# Editing an antibody against a Streptomyces phage tail lysozyme domain protein

A histidine on a helix, flanked by acidic residues, marks the site where this antibody Fv meets its target, a phage tail lysozyme domain-containing protein from Streptomyces. All structures and outcomes here are computed, not measured, with each effect judged by comparing predicted interfaces.

Target sequence: MTNQTKDQHWEQQSLEKRMLYVMEHLIDDYGYPVNGAAGVVGNLVAESGVIPNRIEGSAPGTPMRSQNFAGAVVNHTPQAIMNRNSAQHVGPARPGIGLAQWTAPPRRAGLFSHPFDGGGGLGANAVFSMDDQIDYLADEIHDVYAGVNAFLKKSTVQVNDACDEVVYNYEVPGAIIQGGSRLPRSDPRVRDVFAKRRPSAQAALNAYRAAHP

Starting design: VH: EVQLQESGPSLVKPSQTLSLTCSVTGDFTEVDLLSWIRKFPGNKLEYMGYILYTGDTLYHPSLKSRISITRDTSKNQYYLQLNSVTTEDTATYYCARLGMDYWGQGTSVTVSS VL: DIVLTQSPATLSVTPGDSVSLSCRASQSIGNDLHWYQQKSHESPRLLIKYASLRISGIPSRFSGSGSGTDFTLSINSVETEDFGMYFCQQGLQEIRTFGGGTKLEIK

The predicted pose of the binder on its target:
């Protein structure tokens, strides 16, 4: 059993192994069709490289090293990451956290307090836990993003459509926002994001199929 | 960690409005989804509805004309209002957060004249 | 509404017995079936989510199985703290519904 309260150095595993780990959990534990799970994982590649302790502004090889709010590049502790909660900072200084780069305060609170291992949440140590974050991700999509959940769980879902659904209705990256509003799906900027993330969804699908012939 | 505590009157007269509060305390007072559930005499559970952190709500169709779930994020409180109560609304009322993995202790409400 | 039917309504056992509790859905819900325990004077506690995923901290003697319309909660070697009510709950619809419960009591 892996130690979910300590840094397991997921950045040192191959991307294929990280993708496969999440694919297997979504499929086996949460009943995702393979293509639906691949759509989710393809987006996690874009958000975090599928690294659970990845913070916004970091490099993948040093996932907890980024600028603090004073502009100095520091190695953040888990507690410091949990406390990076400022509406004044957006973009690289905005503290997205974890697999899905959770940013909004209620979503961060959900992550850090999500029940794990016999009780309450792991608190700040949730940043180290791949399992806790996958569980929170699946619960959040199921309960808060019920339309996304239904779409991804259709047995006939196509991987590119699953990937696009996650982009448009779950992740909603800044590149598809203008003037505080989500651009229409037909907008070239939205189509560009779809095109950029779909290969990662296909890679996640291929990793799963290679491991489960 | 996070604690949920229901509060409100234990006795309400028929035709009045039942008003309950769920107070959220602990390390994290913001909640991404908060549900209200009630347990009738005889151990029957009914999911009443929810409010998301966005403010969006969803209500059980049988309650839709009488129920309101609201929040005050500055007080970390969530509210249930149930209008025009009858004796059939006698129950223990619970709030629960996302995943319904943690529930408050419950508050018993009797509707009688 | 998806109706969940639990059986039996009451199950009387001696500690050490192994038991199975049934929950049947009126239509297919895939694996979107969750099990709760409620002891006297306590709030419900989630045991199993998504038919078979045991919640962290729940003893391994609890297990769940099934998909579609037919689901089972199994308790291998019942302990004295296991007596109480057990409810199934479907999450397929945004308005969740619960089964009527099974009371597990000492023989």
């Amino acid at each position: 059993m892996t130690n979910q309260t300590k840094d397991q150095h997921w950045e040192q595993q191959s991307l294929e192994k990280r993708m496969l780990y999440v694919m297997e959990h979504l499929i086996d534990d949460y009943g995702y069709p393979v293509n639906g799970a691949a759509g989710v994982v393809g987006n996690l590649v874009a958000e975090s490289g599928v690294i659970p302790n990845r913070i916004e502004g970091s490099a993948p090889g040093t996932p907890m090293r980024s600028q603090n709010f004073a502009g100095a590049v520091v190695n953040h502790t888990p507690q410091a990451i949990m406390n990076r909660n400022s509406a004044q900072h957006v973009g690289p200084a905005r503290p997205g956290i974890g697999l899905a780069q959770w940013t909004a305060p209620p979503r961060r609170a959900g992550l850090f307090s999500h029940p794990f291992d016999g009780g309450g949440g792991l608190g700040a140590n949730a940043v180290f836990s791949m399992d806790d974050q996958i569980d929170y991700l699946a619960d959040e999509i199921h309960d808060v993003y019920a339309g996304v959940n239904a779409f991804l769980k259709k047995s006939t879902v196509q991987v590119n459509d699953a990937c696009d659904e996650v982009v448009y209705n779950y992740e909603v990256p800044g590149a598809i926002i203008q003037g505080g509003s989500r651009l229409p799906r037909s907008d070239p900027r939205v189509r560009d994001v779809f095109a950029k993330r779909r290969p990662s969804a296909q890679a996640a699908l291929n990793a799963y199929r290679a491991a489960h012939p | 960690e996070v604690q949920l505590q229901e509060s409100g009157p234990s006795l309400v007269k028929p035709s009045q409005t039942l008003s309950l509060t769920c107070s959220v305390t602990g390390d994290f007072t913001e909640v991404d989804l908060l549900s209200w559930i009630r347990k009738f005499p005889g151990n029957k559970l009914e999911y009443m509805g929810y409010i998301l952190y966005t403010g969006d709500t969803l209500y059980h169709p049988s309650l839709k004309s009488r129920i309101s779930i609201t929040r005050d994020t500055s007080k970390n409180q969530y509210y249930l209002q149930l209008n025009s109560v009858t004796t059939e609304d006698t129950a223990t009322y619970y709030c629960a957060r996302l995943g319904m993995d943690y529930w408050g202790q419950g508050t018993s409400v009797t509707v009688s004249s | 509404d998806i109706v969940l039917t639990q059986s039996p309504a009451t199950l009387s056992v001696t500690p050490g017995d192994s038991v199975s509790l049934s929950c049947r859905a009126s239509q297919s819900i895939g694996n979107d079936l969750h099990w709760y325990q409620q002891k006297s004077h306590e709030s419900p506690r989630l045991l199993i989510k998504y038919a078979s995923l045991r919640i962290s901290g729940i003893p391994s003697r609890f297990s769940g199985s099934g998909s579609g319309t037919d689901f089972t909660l199994s308790i291998n070697s019942v302990e004295t703290e296991d007596f109480g009510m057990y409810f199934c709950q479907q999450g397929l619809q945004e308005i969740r519904t619960f089964g009527g419960g099974t009371k597990l009591e000492i023989k």

Numbering is sequential along each chain and follows no antibody scheme. Binder residues are labelled heavy-chain or light-chain.

Variant 1. What follows from changing heavy-chain Tyr53 to Met, light-chain Asp32 to Asn and light-chain Leu53 to Lys? Result: predicted binding is much weaker than for the starting design. The CDR-H2 tyrosine lay against target Pro106 and Arg107, the CDR-L1 aspartate hydrogen-bonded to target His142, and the CDR-L2 leucine touched target Asp29. The variant cannot be placed reliably on the target, so its new contacts are unknown.

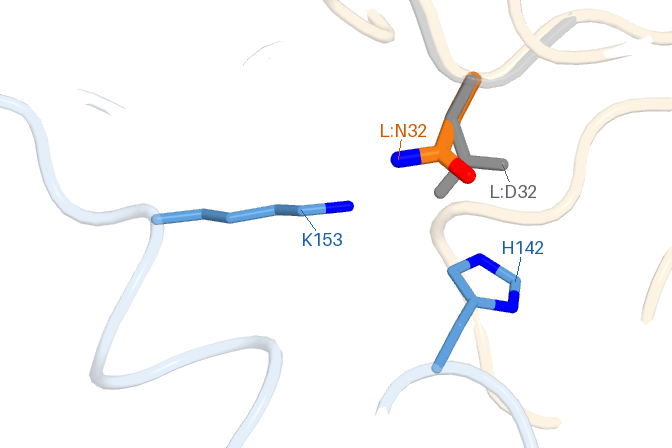
Light-chain Asp32 to Asn is overlaid on the earlier pose, with the old side chain gray, the new one orange, and target His142 and Lys153 blue. In every panel, a dashed line is a polar contact in that particular model; some don't hold up in repeat predictions, and the text doesn't count them.

Variant 2. How does the design fare with heavy-chain Val31 to Leu, light-chain Asp32 to Ser and light-chain Ser56 to His? Result: a large predicted loss. The valine only grazed target Pro106, while the original CDR-L2 serine hydrogen-bonded to the backbone of target Asp117. No dependable complex emerges, but replacing the aspartate may again disturb its bond to target His142.

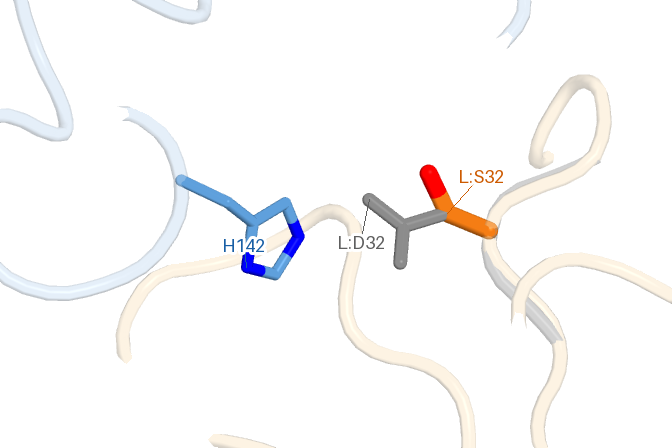
Light-chain Asp32 to Ser is shown on the earlier pose beside target His142.

Variant 3. What about heavy-chain Arg97 to His, heavy-chain Leu98 to Ser and light-chain Lys49 to Val? Result: the set is predicted to weaken binding greatly. In CDR-H3, the arginine hydrogen-bonded to target Ser113 and the leucine rested on target Asp143. The framework lysine bonded to target Tyr30 and formed a salt bridge with target Asp139. The new arrangement is uncertain, though valine's side chain can supply neither of the lysine's interactions.

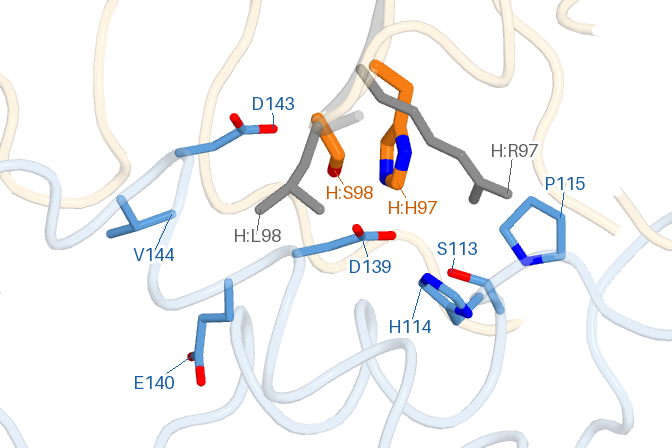
Heavy-chain Leu98 to Ser and Arg97 to His are overlaid on the earlier pose near target Ser113 and Asp143.

Variant 4. What is the effect of heavy-chain Glu30 to Ser, light-chain Tyr50 to Phe and light-chain Gly91 to Ala? Result: predicted binding is far weaker. The glutamate touched target Pro106, the tyrosine lay against target Tyr30 and His142, and the CDR-L3 glycine bonded to that histidine through its backbone. The histidine's surroundings may be sensitive even to small edits, but there is no trustworthy pose to confirm this.

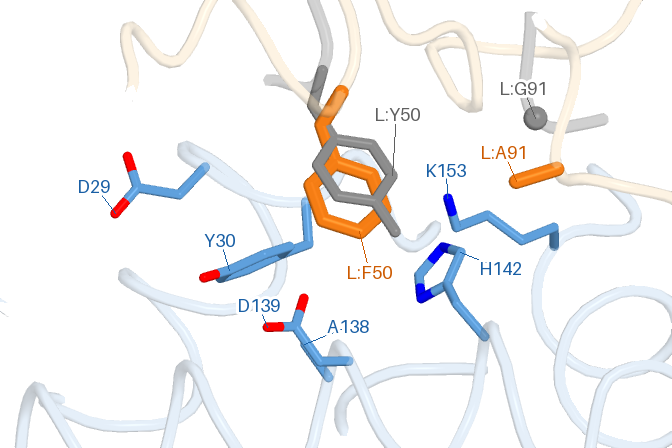
Light-chain Tyr50 to Phe and Gly91 to Ala appear with target Tyr30, Asp139 and His142.

Variant 5. What comes of heavy-chain Asp32 to Trp, heavy-chain Tyr53 to Ser and light-chain Lys49 to Leu? Result: a large predicted loss, with the binding position unresolved. The CDR-H1 aspartate hydrogen-bonded to target Tyr136, and tryptophan may be too bulky there. Losing the ring against target Pro106 or the charge facing target Asp139 could equally be responsible.

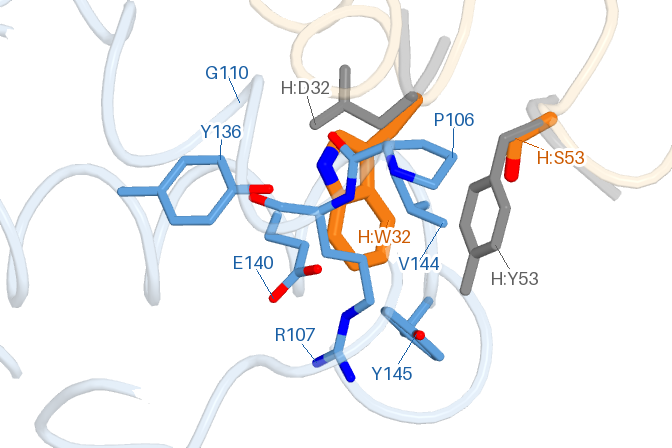
Heavy-chain Asp32 to Trp and Tyr53 to Ser are laid onto the earlier pose near target Pro106, Arg107 and Tyr136.

Variant 6. How do the heavy-chain edits Glu30 to Phe, Leu52 to Met and Gly99 to Asp perform? Result: they are predicted to weaken binding sharply. The glutamate and leucine touched target Pro106 and Val144 respectively, and the glycine backbone bonded to target Asp143. A new aspartate there could repel that acid, although the variant's contacts cannot be established.

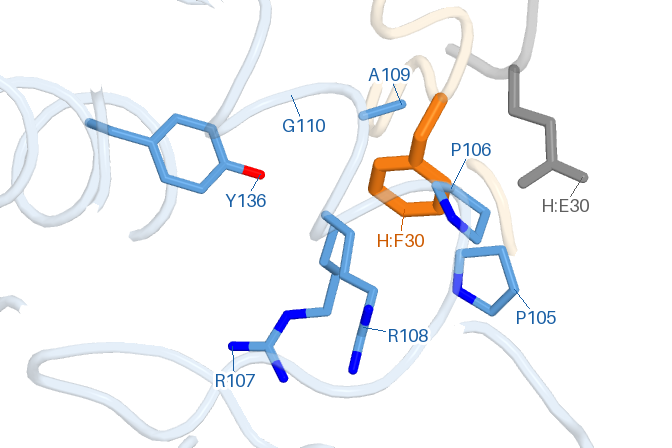
Heavy-chain Glu30 to Phe is shown on the earlier pose with target Pro105, Pro106 and Arg107.

Variant 7. What happens when the light-chain CDR-L2 takes Tyr50 to Glu, Leu53 to Thr and Ser56 to Tyr? Result: predicted binding is much weaker, and no convincing complex forms. The old residues contacted target Asp29, Tyr30, Asp117 and His142. Glutamate replaces an aromatic ring with negative charge beside an already acidic surface, which plausibly contributes.

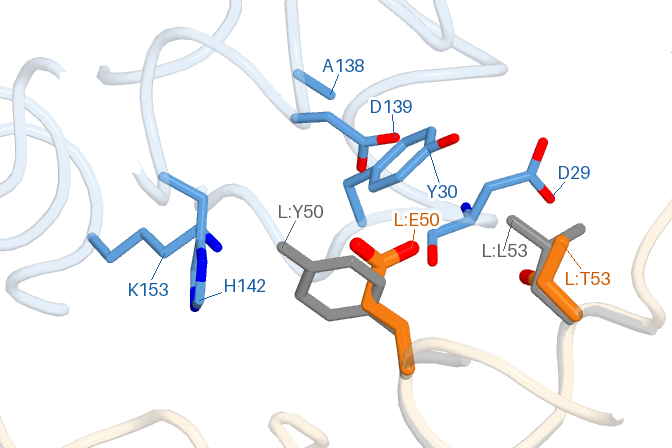
Light-chain Tyr50 to Glu and Leu53 to Thr are overlaid on the earlier pose near target Asp29, Tyr30 and His142.

Variant 8. Where do heavy-chain Leu33 to Tyr, heavy-chain Arg97 to Leu and light-chain Gly91 to Glu lead? Result: to a large predicted loss. The original residues met target Val144, Ser113 and His142, in that order. The new placement is unclear, but leucine cannot reproduce the arginine's hydrogen bond, and the other replacements may crowd the interface.

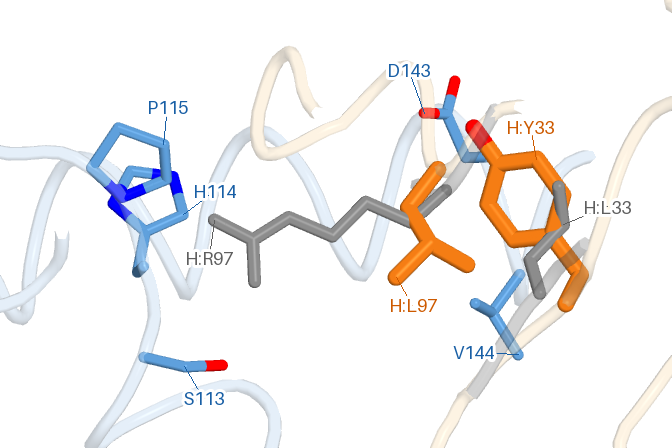
Heavy-chain Leu33 to Tyr and Arg97 to Leu are shown on the earlier pose with target Ser113, Asp143 and Val144.

Variant 9. What do the heavy-chain edits Phe28 to Tyr, Leu52 to Asn and Arg97 to Asn do? Result: predicted binding is weaker. The CDR-H1 phenylalanine nestled against target Ala109, Phe112 and Ser113, the leucine met target Val144, and the arginine bonded to target Ser113. None of the replacements holds a lasting contact. Light-chain Asp32 gains a hydrogen bond to target Asn149, but heavy-chain Tyr53 leaves target Pro106, and target Asp143 loses its bonds to heavy-chain Gly99 and light-chain Arg96. Such scattered changes suggest that the antibody shifts as a whole.

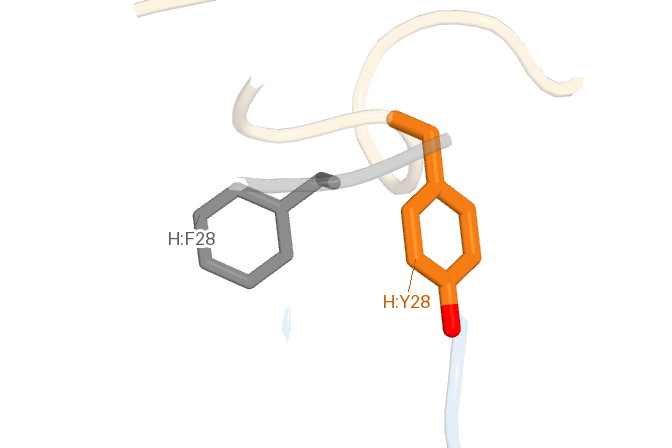
Heavy-chain Phe28 to Tyr is shown with the old binder laid onto the new pose and no target residue near enough to draw.

Variant 10. What follows from heavy-chain Leu33 to Asp, heavy-chain Arg97 to Lys and light-chain Gly91 to Leu? Result: the combination is predicted to weaken binding greatly, leaving no reliable pose. Aspartate probably suits target Val144 less well than the nonpolar leucine did. Lysine keeps the arginine's charge but may miss target Ser113, and a leucine in place of glycine may crowd target His142.

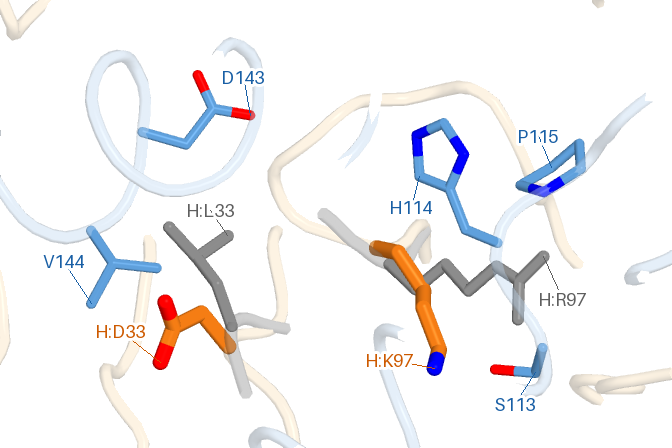
Heavy-chain Leu33 to Asp and Arg97 to Lys are overlaid on the earlier pose near target Ser113, Asp143 and Val144.

Variant 11. How does the design fare with the heavy-chain edits Thr29 to Val, Asp32 to Leu and Tyr53 to Asp? Result: a predicted gain, and all three edits carry forward into the best design so far. Heavy-chain position 29 has no stable contact before or after. The new leucine gives up the bond to target Tyr136, and the new aspartate only brushes target Pro106, where tyrosine also covered target Arg107. Elsewhere, heavy-chain Leu98 reaches target Val144 and light-chain Asp32 bonds to target Asn149, while heavy-chain Glu30 leaves target Pro106 and heavy-chain Gly99 loses its bond to target Asp143. These contacts do not readily explain the gain.

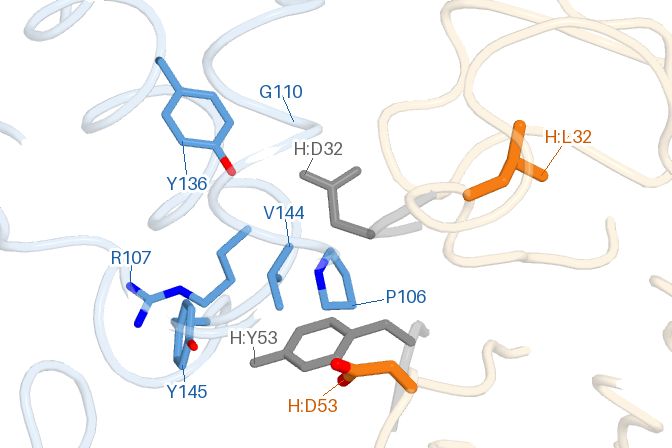
Heavy-chain Tyr53 to Asp and Asp32 to Leu appear with target Pro106, Arg107 and Tyr136.

Variant 12. What about heavy-chain Phe28 to Glu, light-chain Tyr50 to Arg and light-chain Leu92 to Arg? Result: predicted binding is far weaker than for the best design so far. Charged side chains replace the rings that met target Ser113, Tyr30 and His142. The CDR-L3 leucine touched target Lys153, which arginine might repel, but the modelled complex is too uncertain to show this.

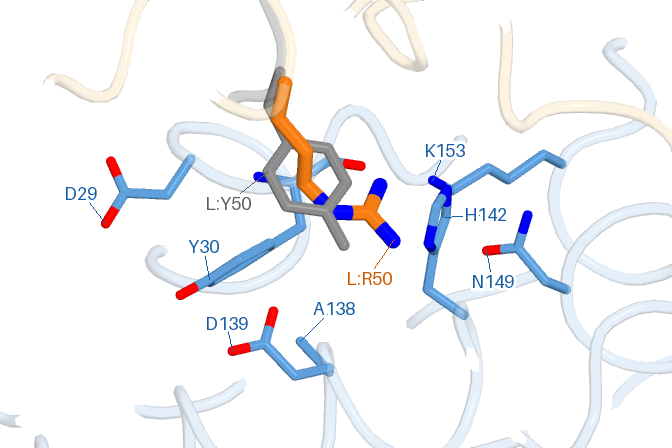
Light-chain Tyr50 to Arg is laid onto the earlier pose near target Tyr30, His142 and Lys153.

Variant 13. What is the effect of heavy-chain Leu52 to Gln, heavy-chain Asp101 to Tyr and light-chain Glu94 to Gln? Result: these edits are predicted to strengthen binding, and all join the best design so far. The CDR-H3 aspartate had no consistent contact, whereas tyrosine lies against target His114 and Pro115 and hydrogen-bonds to target Asp135 and Asp139. Heavy-chain Gln52 bonds to the backbone of target Val144, a residue the leucine scarcely reached, and light-chain Gln94 keeps the contact with target Ala146. Nearby, heavy-chain Phe28 picks up target Met82 and Phe112, although some packing on target Val144 and the bond to target Asn149 disappear. Offering an acidic patch a hydrogen-bond donor in place of another acid is a likely benefit, but no edit is tested alone.

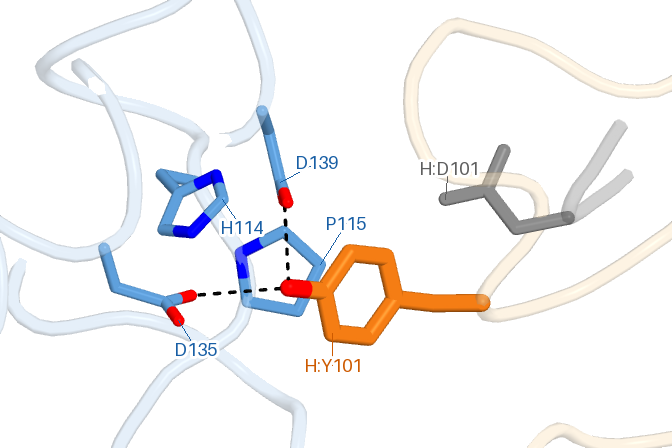
Heavy-chain Asp101 to Tyr appears with target His114, Pro115, Asp135 and Asp139.

Variant 14. What comes of heavy-chain Tyr101 to Phe, light-chain Asp32 to Glu and light-chain Lys49 to Tyr? Result: a large predicted loss against the best design so far. Phenylalanine still touches target Pro115 but lacks the hydroxyl for bonding to target Asp135 and Asp139. The lysine's salt bridges to those same acids vanish, and its replacement only skims target Tyr30. Glutamate keeps the bond to target His142 and adds a salt bridge to target Lys153, while light-chain Tyr50 slips off that histidine. Stripping the acidic pair of its partners probably outweighs the new bridge.

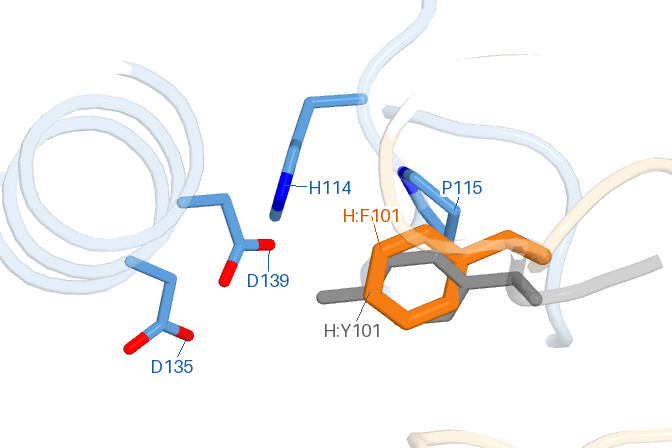
Heavy-chain Tyr101 to Phe is shown beside target His114, Pro115, Asp135 and Asp139.

Variant 15. How do heavy-chain Phe28 to Trp, heavy-chain Tyr101 to Glu and light-chain Tyr50 to Asn perform? Result: predicted binding is much weaker. Tryptophan touches the same target residues as phenylalanine. Glutamate stays on target Pro115 but loses the tyrosine's hydrogen bonds and brings negative charge close to target Asp139. Asparagine trades ring contacts with target Tyr30 and His142 for a bond to the backbone of target Asp29. Light-chain Lys49 also gives up its bridge to target Asp135 and engages target Tyr30. Repulsion and lost aromatic packing may both contribute.

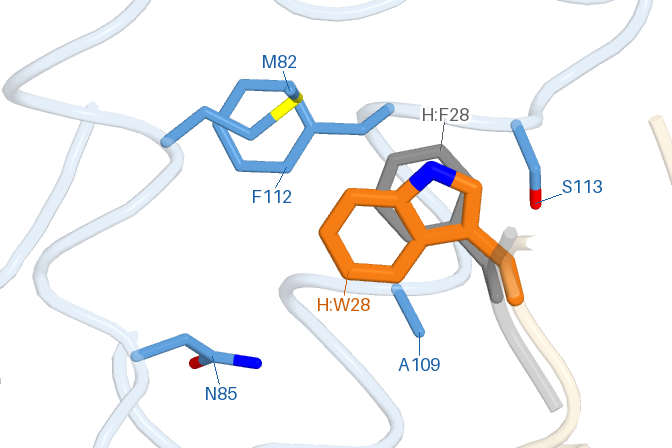
Heavy-chain Phe28 to Trp appears with target Met82, Ala109, Phe112 and Ser113.

The best design overall is variant 13, with a confidently modelled interface and far stronger predicted binding than the start. It carries heavy-chain Thr29 to Val, Asp32 to Leu, Leu52 to Gln, Tyr53 to Asp and Asp101 to Tyr, plus light-chain Glu94 to Gln. In this complex, heavy-chain Leu32 rests against target Pro106, Arg107 and Glu140.

Final design: VH: EVQLQESGPSLVKPSQTLSLTCSVTGDFVEVLLLSWIRKFPGNKLEYMGYIQDTGDTLYHPSLKSRISITRDTSKNQYYLQLNSVTTEDTATYYCARLGMYYWGQGTSVTVSS VL: DIVLTQSPATLSVTPGDSVSLSCRASQSIGNDLHWYQQKSHESPRLLIKYASLRISGIPSRFSGSGSGTDFTLSINSVETEDFGMYFCQQGLQQIRTFGGGTKLEIK

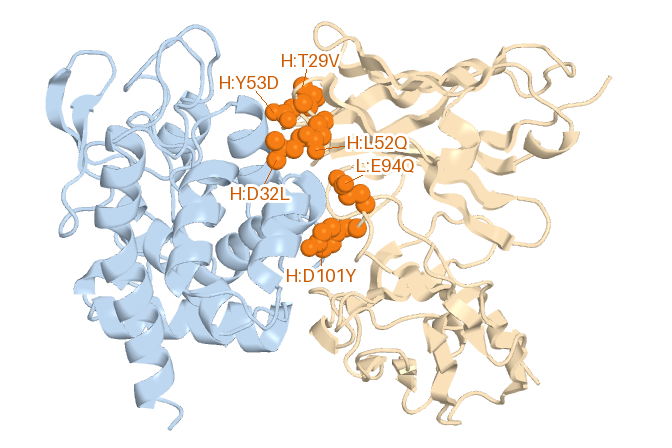
The final complex shows the target in pale blue and the binder in pale orange, with side chains that differ from the start as orange spheres.

Because the edits come in groups, the target's preferences at single positions are inferences. At target Asp135 and Asp139, the predictions favor a positive charge and a hydroxyl-bearing ring, supplied by light-chain Lys49 and heavy-chain Tyr101. Around target His142 they favor a short acid, an aromatic ring and a bare backbone: light-chain Asp32, Tyr50 and Gly91. Target Asp143 and Val144 take positive charge from light-chain Arg96, nonpolar packing from heavy-chain Leu33 and Leu98, and hydrogen bonds from heavy-chain Gln52 and Gly99. Near target Ser113, the favored pairing is the ring of heavy-chain Phe28 with the long hydrogen-bond donor of heavy-chain Arg97. The predictions argue against facing the target's aspartates with more acid, removing their polar partners, enlarging the interface glycines, or exchanging the rings at heavy-chain 28 and light-chain 50 for charged or small polar side chains.